Scientist: The target is a flavodoxin-like domain-containing protein from an Aerophobetes bacterium, and the binder is a 72-residue minibinder.
Target sequence: MRVLILYGGEGGRIGEVTKVISSTIQSRGHEVDEVRVENSSRITSFFVYELVYVGSQVMGTWGGKFSSTLASYLRDCSGLEGKKAVVFVTPKLFKAGKAIKRIMNLLEEKGAIVVDFASLRKPSEAEDLAKKISHLE
Starting binder sequence: NNFGLTPEQLQFIADTMFDAVDRLTDEEDLSPEKKARVKARIRALKAALAGTYGGGRKVRDLAFALIEEAAQ

Folding the sequences together gives this model.
């Protein structure tokens, strides 16, 4: 499959867990593009990807929020209708579940099908999430 | 929305959503008794909504509400 990992946010372990997800998926024979929304030109279309991993560092003073740049990126995109999506966050203090729910709601407003989600505290959890790709082919 | 998904793929997605909310419940800052109570309610919702159109999403959304209620 051709897979996108789209992620955002500042601080925490979001970059680290993304690299683990990416390497795990590549070791299983898939093509992976990694895009950090704060550092990249905007993707105008998701049509070429069969699966999208969407992730954020949990944001907000007490948690519960996610990258505003990622939210804008998703609102402006095309090609998410009917697309399978996996949601992940790296936690902060509290409310990782609320951040996950907010990302899922936005993806579903764009017509994506959220098939899994996780709060990732350590690399082994990122690897466990990524290994499930075998069930999404 | 099934978007050309097979019945097997739809079932896998529903089961995956149940497992994901179960894991999220374990990660919440709740007493063991509250975690067990939430998980039992989520399991009952899964059974009640089995085989319904969009049942997996309904179980997921109600589970998030139950977790939030338990955390108050």
């Amino acid at each position: 499959m051709r897979v996108l990992i789209l992620y955002g946010g500042e601080g925490g372990r979001i970059g680290e867990v993304t690299k683990v997800i990416s390497s795990t998926i590549q070791s299983r024979g898939h093509e992976v593009d990694e895009v950090r929304v704060e550092n990249s030109s905007r993707i105008t279309s998701f049509f070429v990807y069969e699966l999208v991993y969407v992730g954020s560092q949990v944001m907000g003073t007490w948690g519960g929020k996610f990258s505003s740049t990622l939210a804008s990126y998703l609102r402006d995109c095309s090609g998410l209708e009917g697309k399978k999506a996996v949601v992940f966050v790296t936690p902060k203090l509290f409310k990782a579940g609320k951040a996950i729910k907010r990302i899922m709601n936005l993806l579903e407003e764009k017509g994506a099908i959220v098939v899994d989600f996780a709060s990732l505290r350590k690399p082994s959890e990122a690897e466990d999430l990524a290994k499930k790709i075998s069930h999404l082919e | 929305n099934n978007f050309g998904l097979t019945p097997e793929q739809l079932q896998f997605i529903a089961d995956t959503m149940f497992d994901a909310v179960d894991r999220l419940t374990d990660e919440e800052d709740l007493s063991p008794e509250k975690k067990a109570r939430v998980k039992a309610r989520i399991r009952a919702l899964k059974a009640a909504l089995a085989g319904t159109y969009g049942g997996g999403r309904k179980v997921r959304d109600l589970a998030f509400a139950l977790i939030e209620e338990a955390a108050q």
Which part of the target does the starting design cover?

Colleague: A largely greasy patch with charges around it. Its centre is the target's Phe117, on a strand beside Asp116. On one side is a target helix with Gly97, Lys101, Met104 and Glu108; on the other are Ile113 and Val115 in a loop, then His135 and Leu136 near the end of the chain. The binder covers this with helix 1, helix 3 and the loop before helix 1. Everything here, structures and interface rankings alike, is computed rather than measured. The starting design is the first reference.

Scientist: Position 20 is on helix 1. Would one anticipate that phenylalanine in place of Ala20 binds the target less well than the reference?

Colleague: Yes, weaker binding is predicted, so the reference stays. Ala20 rests against the target's Phe117. Phe20 does too, and adds the target's Ile100, but its neighbours pay: Met17 loses Val115, Val21 loses Phe117 and Leu24 loses Gly97. The likely reason is size, with a bulky ring crowding out side chains that already fit.

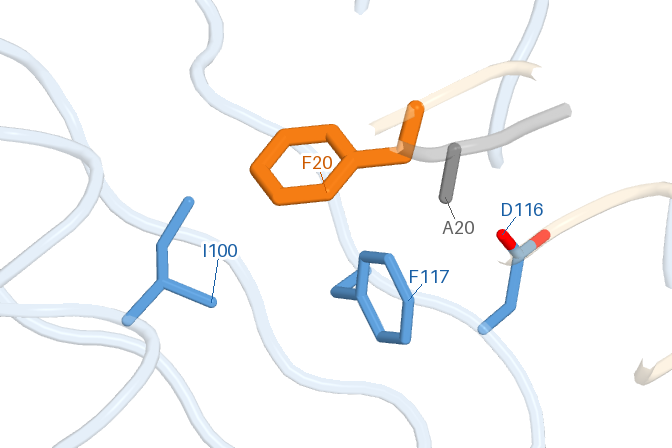
Close-up of phenylalanine in place of Ala20, with the old side chain in gray, the new one in orange and the target's Ile100, Asp116 and Phe117 in blue. Each close-up shows one of several predicted models, with close polar atoms joined by dashes; the description keeps to bonds found in a majority of the models.

Scientist: Next, helix 3. Does phenylalanine in place of Leu62 improve binding over the reference?

Colleague: No, predicted binding is on a par, and the reference is kept. Neither Leu62 nor Phe62 has a steady contact with the target. The one recorded difference is elsewhere: the binder's Phe3 no longer reaches the target's Ile113. A greasy-for-greasy swap away from the target plausibly matters little.

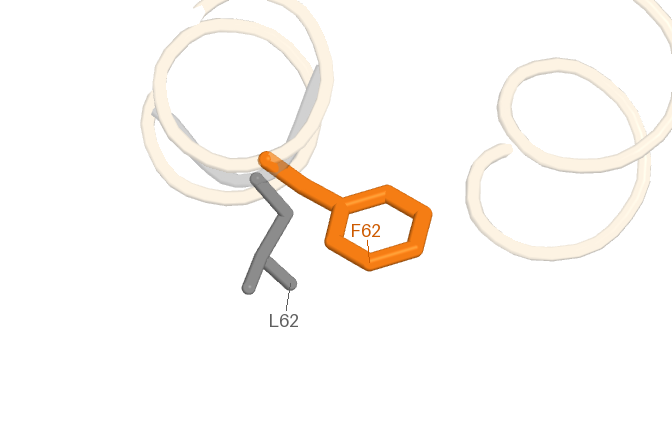
Close-up of phenylalanine in place of Leu62, where no target residue is close enough to be drawn.

Scientist: Now two changes together: phenylalanine in place of Met17 on helix 1, and lysine in place of Arg57 on helix 3. Do they tighten or loosen the grip?

Colleague: They tighten it, by prediction, and this pair becomes the reference. Met17 touches the target's Val115, Asp116 and Phe117; Phe17 keeps Val115 and Phe117. Arg57 has a salt bridge with the target's Glu108, whereas Lys57 is only loosely near it. The binder's Tyr53 also gains the target's Val114. An aromatic ring suits this greasy surface, which may help, but the trial can't say which change earns the credit.

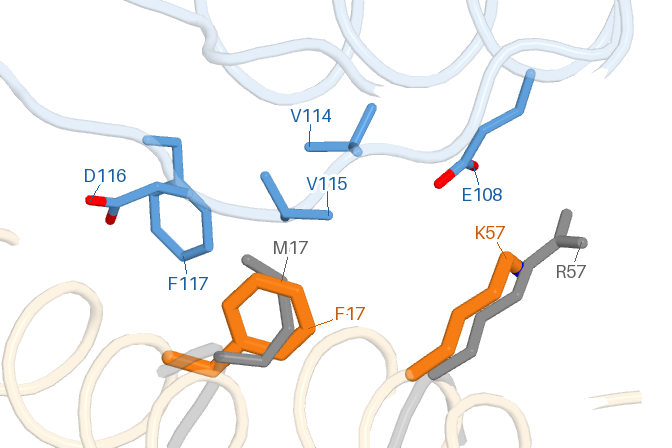
Close-up of phenylalanine in place of Met17 and lysine in place of Arg57, with the target's Glu108, Val114, Val115, Asp116 and Phe117.

Scientist: In the loop before helix 1, is tryptophan in place of Phe3 an upgrade or a downgrade?

Colleague: A downgrade, the predictions say, so the reference stands. Phe3 lies against the target's Ile113; Trp3 keeps that and adds Gly82. Gln9 also gains a hydrogen bond to the backbone of the target's Glu137. Yet Leu24 loses the target's Ile100 and Phe117, and Tyr53 loses Val114. Perhaps the larger side chain shifts the binder slightly, trading central contacts for edge ones.

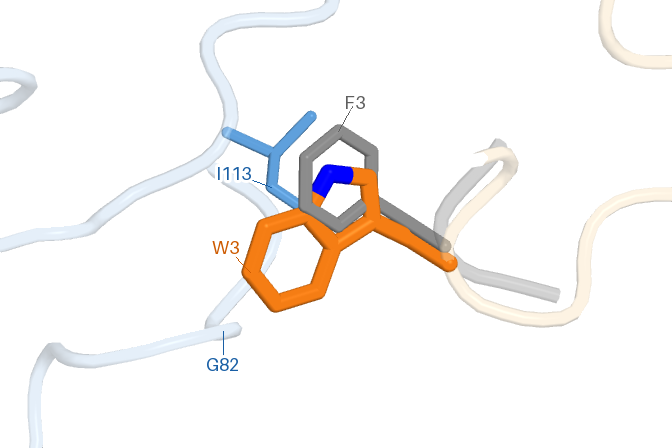
Close-up of tryptophan in place of Phe3, with the target's Gly82 and Ile113.

Scientist: Back on helix 1, does serine in place of Thr16 reduce binding to the target?

Colleague: No, it is predicted to increase it, and by a wide margin. Ser16 joins the reference. Thr16 leans on the target's Asp116, while Ser16 forms a hydrogen bond with the target's Lys132. Around it, Phe17 regains Asp116 and Leu24 picks up Ala96. Serine keeps the hydroxyl but is smaller than threonine, which probably allows a closer fit.

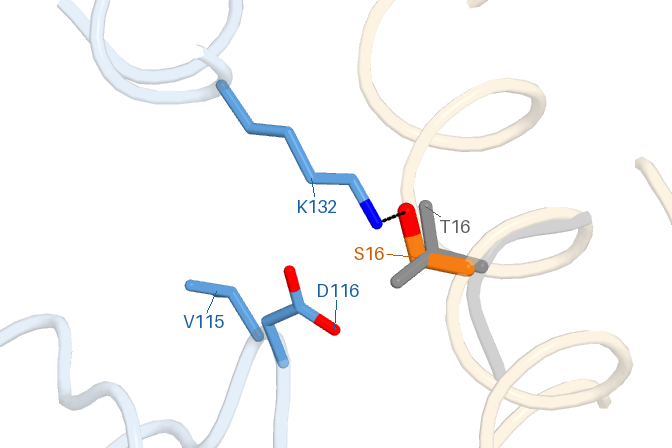
Close-up of serine in place of Thr16, with the target's Val115, Asp116 and Lys132.

Scientist: Take serine in place of Ala20 together with leucine in place of Val21, both on helix 1. Hypothetically, is the binder better or worse?

Colleague: Worse, and predicted to be far worse; the reference is unchanged. At the two positions themselves little looks wrong. Ser20 still meets the target's Phe117 and adds a hydrogen bond to its backbone, and Leu21 touches Phe117 just as Val21 does. The losses are elsewhere: Leu5 leaves the target's Lys84, Phe17 leaves Val114 and Tyr53 leaves Ile113. Leucine's extra bulk could be pushing the helix, but this pair alone can't assign blame.

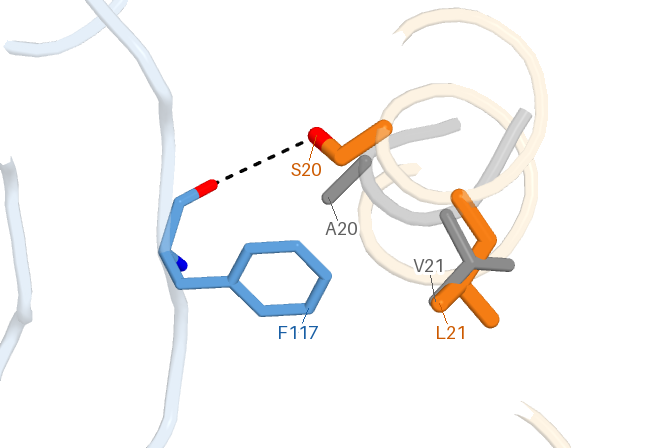
Close-up of serine in place of Ala20 and leucine in place of Val21, with the target's Phe117.

Scientist: Then serine in place of Ala20 by itself. Would one anticipate weaker binding than the reference?

Colleague: No, comparable binding is predicted, and the reference keeps Ala20. Ser20 makes the same contact with the target's Phe117 and the same extra hydrogen bond to its backbone. So serine alone doesn't account for the previous loss, which points to Leu21 or to the two acting together. The extra bond brings no visible gain, perhaps because a polar group gives up water to make it.

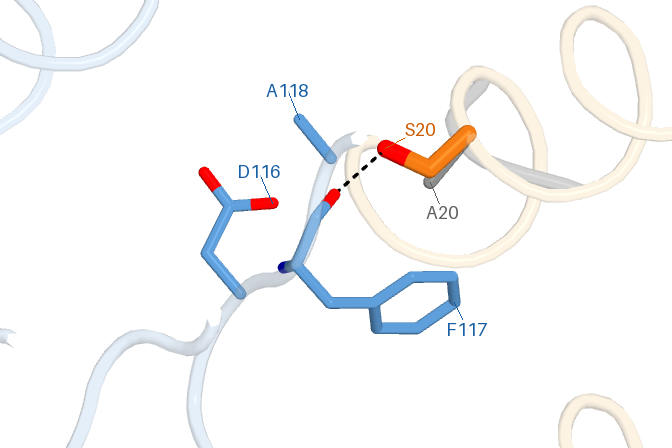
Close-up of serine in place of Ala20, with the target's Asp116, Phe117 and Ala118.

Scientist: Three changes now: leucine in place of Ile13, leucine in place of Phe17, and tryptophan in place of Phe64 on helix 3. Is binding improved?

Colleague: No, predicted binding declines sharply, and the reference holds. In the reference, Ile13 touches the target's Val115, Phe17 spans Val114 to Phe117, and Phe64 covers Gly97, Lys101, Met104 and Phe117. With all three replaced, the prediction settles on no trustworthy placement, so there are no new contacts to read. All three sit in the greasy core, and which one does the harm is unknown.

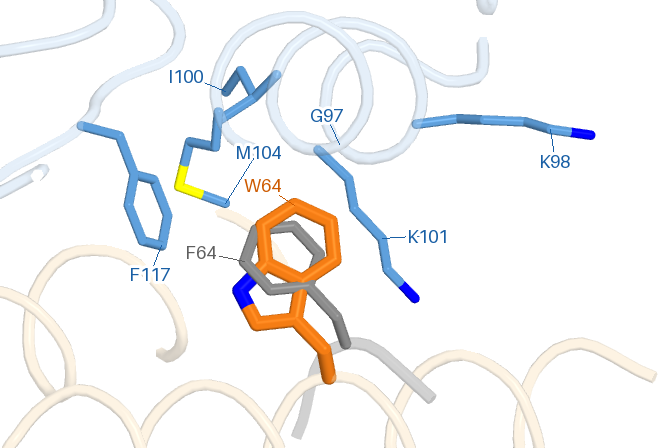
Close-up of tryptophan in place of Phe64, with the target's Gly97, Lys98, Ile100, Lys101, Met104 and Phe117.

Scientist: On helix 1, serine in place of Ala20 plus isoleucine in place of Thr25: tighten or loosen?

Colleague: Loosen, and by a large predicted margin, so neither is carried forward. Ser20 behaves as it does alone, and position 25 has no steady target contact before or after. Some contacts appear, such as a salt bridge from Glu68 to the target's Lys101, but Phe17 loses Val114 and Val115, and Leu5 loses Lys84. Since Ser20 alone is neutral, suspicion falls on Ile25 or the combination.

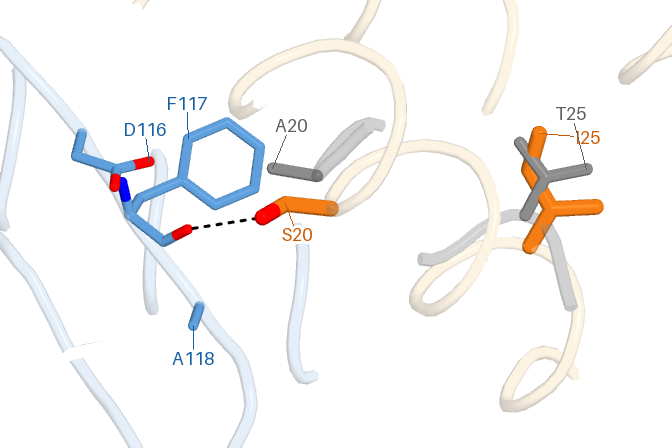
Close-up of serine in place of Ala20 and isoleucine in place of Thr25, with the target's Asp116, Phe117 and Ala118.

Scientist: What about alanine in place of Ile13 on helix 1, with glutamate in place of Asp61 on helix 3? Upgrade or downgrade?

Colleague: A downgrade, and a large one by prediction; the reference remains. Ala13 still meets the target's Val115, though with a much smaller side chain. Asp61 has a salt bridge with the target's Lys101, and Glu61, with the same charge on a longer arm, hardly reaches it. Ser16 also loses its bond to Lys132, and Phe17 loses Val114 and Val115. Either change could be responsible.

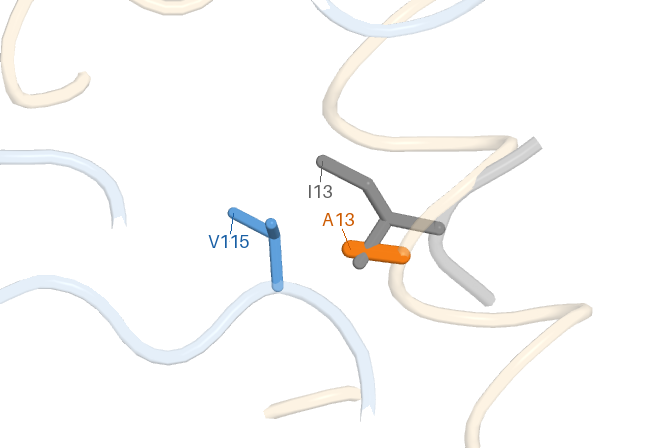
Close-up of alanine in place of Ile13, with the target's Val115.

Scientist: Does isoleucine in place of Thr25, on its own, reduce binding?

Colleague: Yes, it is predicted to reduce it greatly, and the reference keeps Thr25. Position 25 has no steady contact with the target either way, so the effect must be indirect. Phe17 loses the target's Val114, Val115 and Asp116. Swapping a polar side chain for a greasy one may disturb how the binder holds itself together, but the contacts don't show how.

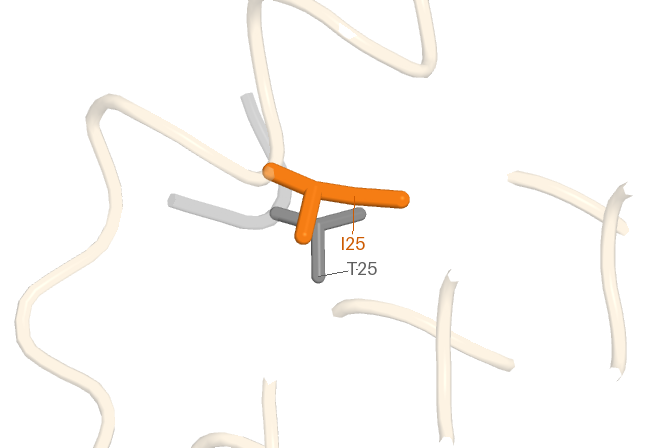
Close-up of isoleucine in place of Thr25, where no target residue is close enough to be drawn.

Scientist: And glycine in place of Ser16: is the binder better or worse?

Colleague: Worse, according to the predictions, so Ser16 stays. Glycine has no side chain to replace the hydrogen bond with the target's Lys132. Ile13 gains Leu136 and Glu68 gains a salt bridge with Lys101, but Phe17 loses Asp116, Leu24 loses Ala96 and Tyr53 loses Ile113. The missing hydroxyl is the simplest explanation.

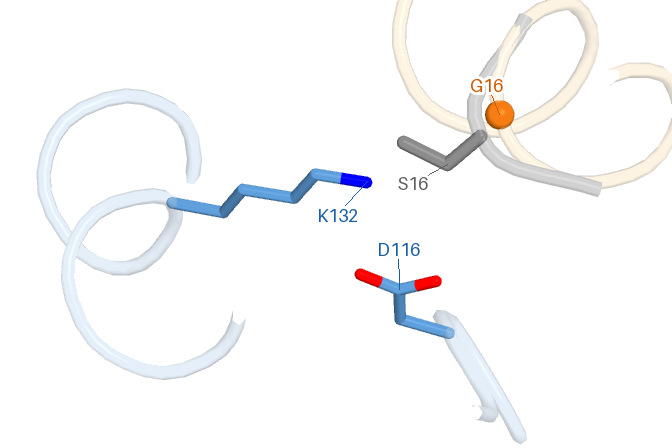
Close-up of glycine in place of Ser16, with the target's Asp116 and Lys132.

Scientist: Three at once: glutamate in place of Gln9 and asparagine in place of Leu24, both on helix 1, and arginine in place of Glu68 on helix 3. Would weaker binding be anticipated?

Colleague: Yes, much weaker binding is predicted, and the reference is untouched. Gln9 bonds to the backbone of the target's His135, Leu24 nestles among Ala96, Gly97, Ile100 and Phe117, and Glu68 sits only at the margin, near Lys98. With the changes, no reliable placement emerges. Polar asparagine in a greasy pocket is a fair suspect, though the trial doesn't isolate it.

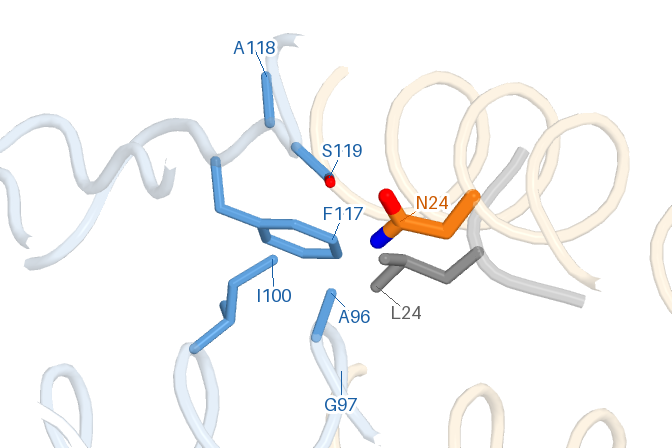
Close-up of asparagine in place of Leu24, with the target's Ala96, Gly97, Ile100, Phe117, Ala118 and Ser119.

Scientist: Consider serine in place of Ala20 on helix 1, with isoleucine in place of Gly56 and phenylalanine in place of Lys58 on helix 3. Is binding improved?

Colleague: Yes, predicted binding improves, and all three changes enter the reference. Ser20 again bonds to the backbone of the target's Phe117. Positions 56 and 58 have no steady target contact before or after. Phe3 gains a hydrogen bond from its own backbone to the target's Lys84, while Phe17 loses Val114. As Ser20 alone is neutral, the gain probably needs Ile56, Phe58 or both, but the contacts don't explain it.

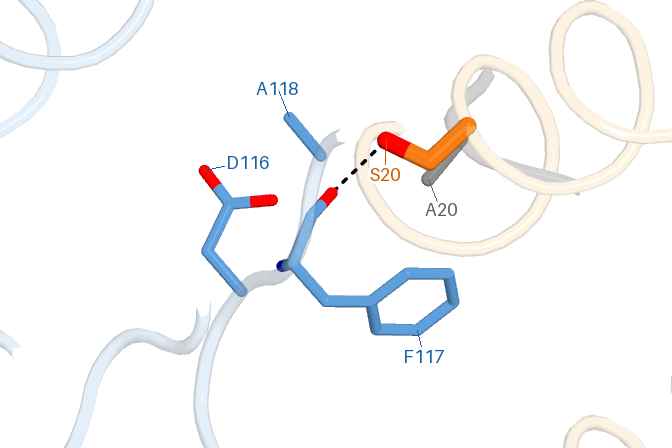
Close-up of serine in place of Ala20, with the target's Asp116, Phe117 and Ala118.

Scientist: Against that reference, try leucine in place of Phe17 on helix 1, with glutamate in place of Tyr53 and methionine in place of Phe64 on helix 3. Tighten or loosen?

Colleague: Loosen, by a wide predicted margin; the reference stays. Leu17 and Met64 touch the same target residues as the rings they replace. Glu53 differs: Tyr53 lies against the target's Ile113 and Val114 and bonds to Val114's backbone, while Glu53 only grazes Ile113. A charge facing greasy residues is a likely cost, but losing two other rings may matter as well.

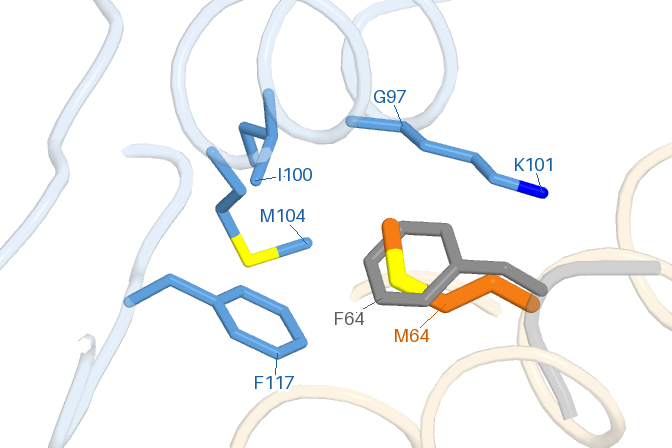
Close-up of methionine in place of Phe64, with the target's Gly97, Ile100, Lys101, Met104 and Phe117.

Scientist: Valine in place of Lys34 on helix 2, and histidine in place of Phe64 on helix 3: upgrade or downgrade?

Colleague: A large downgrade, as predicted, so neither is kept. Position 34 has no steady target contact in either version. Phe64 covers the target's Gly97, Ile100, Lys101, Met104 and Phe117; His64 keeps only Met104 from that set and turns to Glu108, with a hydrogen bond. Tyr53 also loses its bond to Val114's backbone. Histidine is smaller and more polar, which suits this greasy spot poorly, although Val34 can't be ruled out.

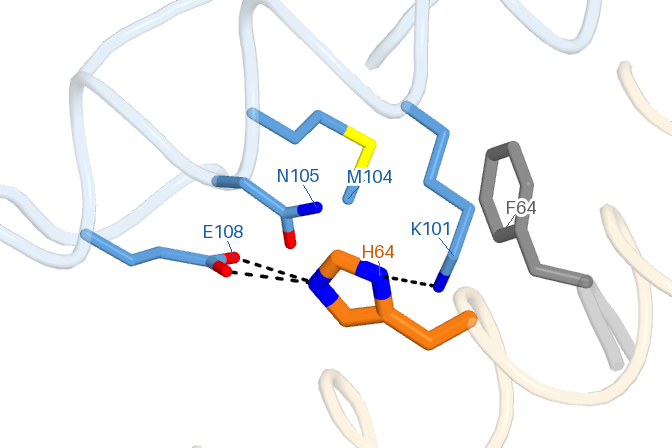
Close-up of histidine in place of Phe64, the old binder laid onto the new pose, with the target's Lys101, Met104, Asn105 and Glu108.

Scientist: Isoleucine in place of Leu5 in the first loop, leucine in place of Val21 on helix 1, and histidine in place of Phe64. Do these reduce binding?

Colleague: Yes, they are predicted to reduce it, and the reference holds. Ile5 mostly loses the target's Lys84, and Leu21 still meets Phe117. His64 bonds to Lys101 and Glu108 but gives up Gly97, Ile100 and Phe117. New polar contacts, including a salt bridge from Glu27 to the target's Arg121, don't make up the difference. The lost greasy cover is a plausible cause, with the blame shared among three changes.

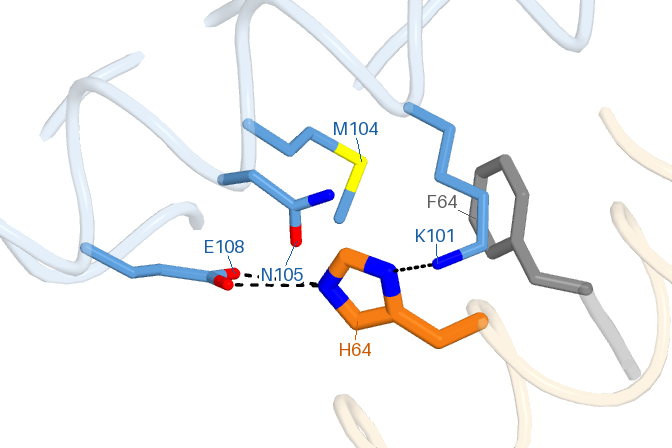
Close-up of histidine in place of Phe64, the old binder laid onto the new pose, with the target's Lys101, Met104, Asn105 and Glu108.

Scientist: Would lysine in place of Leu24 on helix 1 make the binder better or worse?

Colleague: Worse, and far worse by prediction; Leu24 stays. In the reference it sits against the target's Ala96, Gly97, Ile100 and Phe117. With Lys24, no dependable placement is found. This is a single change, so the loss belongs to it: a charged side chain is most likely a poor match for a greasy pocket.

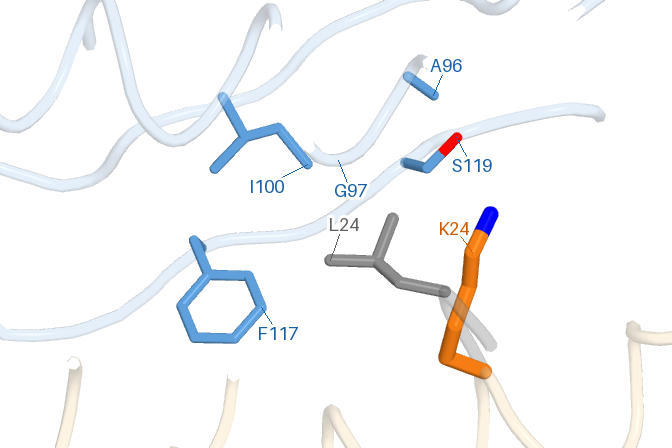
Close-up of lysine in place of Leu24, with the target's Ala96, Gly97, Ile100, Phe117 and Ser119.

Scientist: Lysine in place of Phe12 and leucine in place of Glu27, both on helix 1: is weaker binding anticipated?

Colleague: No, comparable binding is predicted, and the reference is retained. Phe12 touches the target's Lys132 and His135; Lys12 keeps only His135, plausibly because it shares Lys132's charge. Glu27 bonds to the target's Ser119, while Leu27 has only loose contacts nearby. Gln9 loses its bond to Glu137's backbone, but Lys57 gains a salt bridge with Glu108. Gains and losses seem to balance.

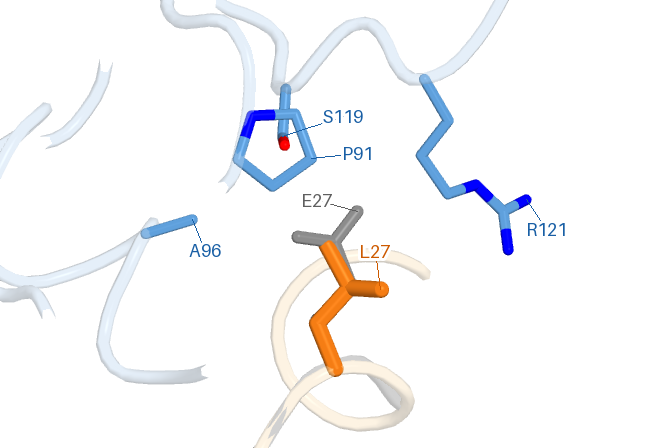
Close-up of leucine in place of Glu27, with the target's Pro91, Ala96, Ser119 and Arg121.

Scientist: Which design ends up best?

Colleague: The one with Ser16, Phe17, Ser20, Ile56, Lys57 and Phe58, predicted to bind far better than the start.
Final binder sequence: NNFGLTPEQLQFIADSFFDSVDRLTDEEDLSPEKKARVKARIRALKAALAGTYGGIKFVRDLAFALIEEAAQ

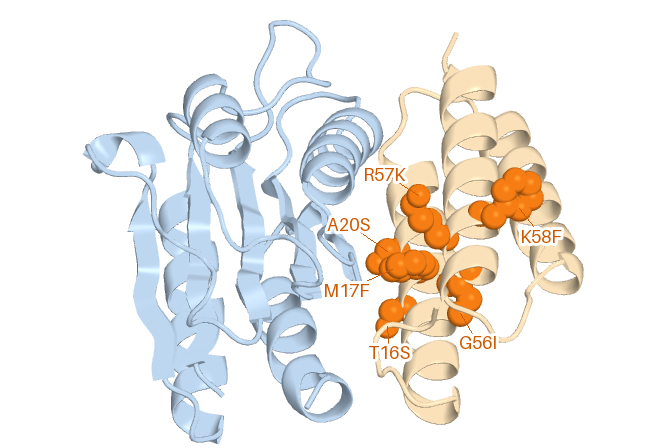
The whole final complex, with the target in pale blue, the binder in pale orange and the side chains that differ from the start as orange spheres.

Scientist: So what does this target want from a binder?

Colleague: The predictions favor a greasy centre over the target's Phe117 and its neighbours. Leu24 is the clearest case, since lysine there is ruinous by itself. Phe64, Phe17, Tyr53 and Ile13 appear to belong to the same core, but their replacements were only tried in groups, so that advice is softer.

Scientist: And size?

Colleague: Position 20 favors a small residue: alanine and serine are comparable, phenylalanine is worse. Position 16 favors serine over both threonine and glycine, each compared singly. Phe3 is preferred to tryptophan. Keeping Val21 looks prudent, as leucine appears only in losing groups.

Scientist: Where do charges belong?

Colleague: At the rim. Arg60 and Asp61 pair with the target's Glu108 and Lys101, and a positive residue at 57 sits near Glu108. Glutamate in place of Asp61 is doubtful, though untested alone. Positions 12 and 27 seem tolerant, at least when changed together.

Scientist: What about residues that don't touch the target?

Colleague: They still count. Isoleucine in place of Thr25 is costly alone, while Ile56 and Phe58 arrive with a gain nobody can yet divide between them. What to avoid, then, is charge in the greasy centre, bulk at position 20, and the assumption that a residue out of contact is free to change.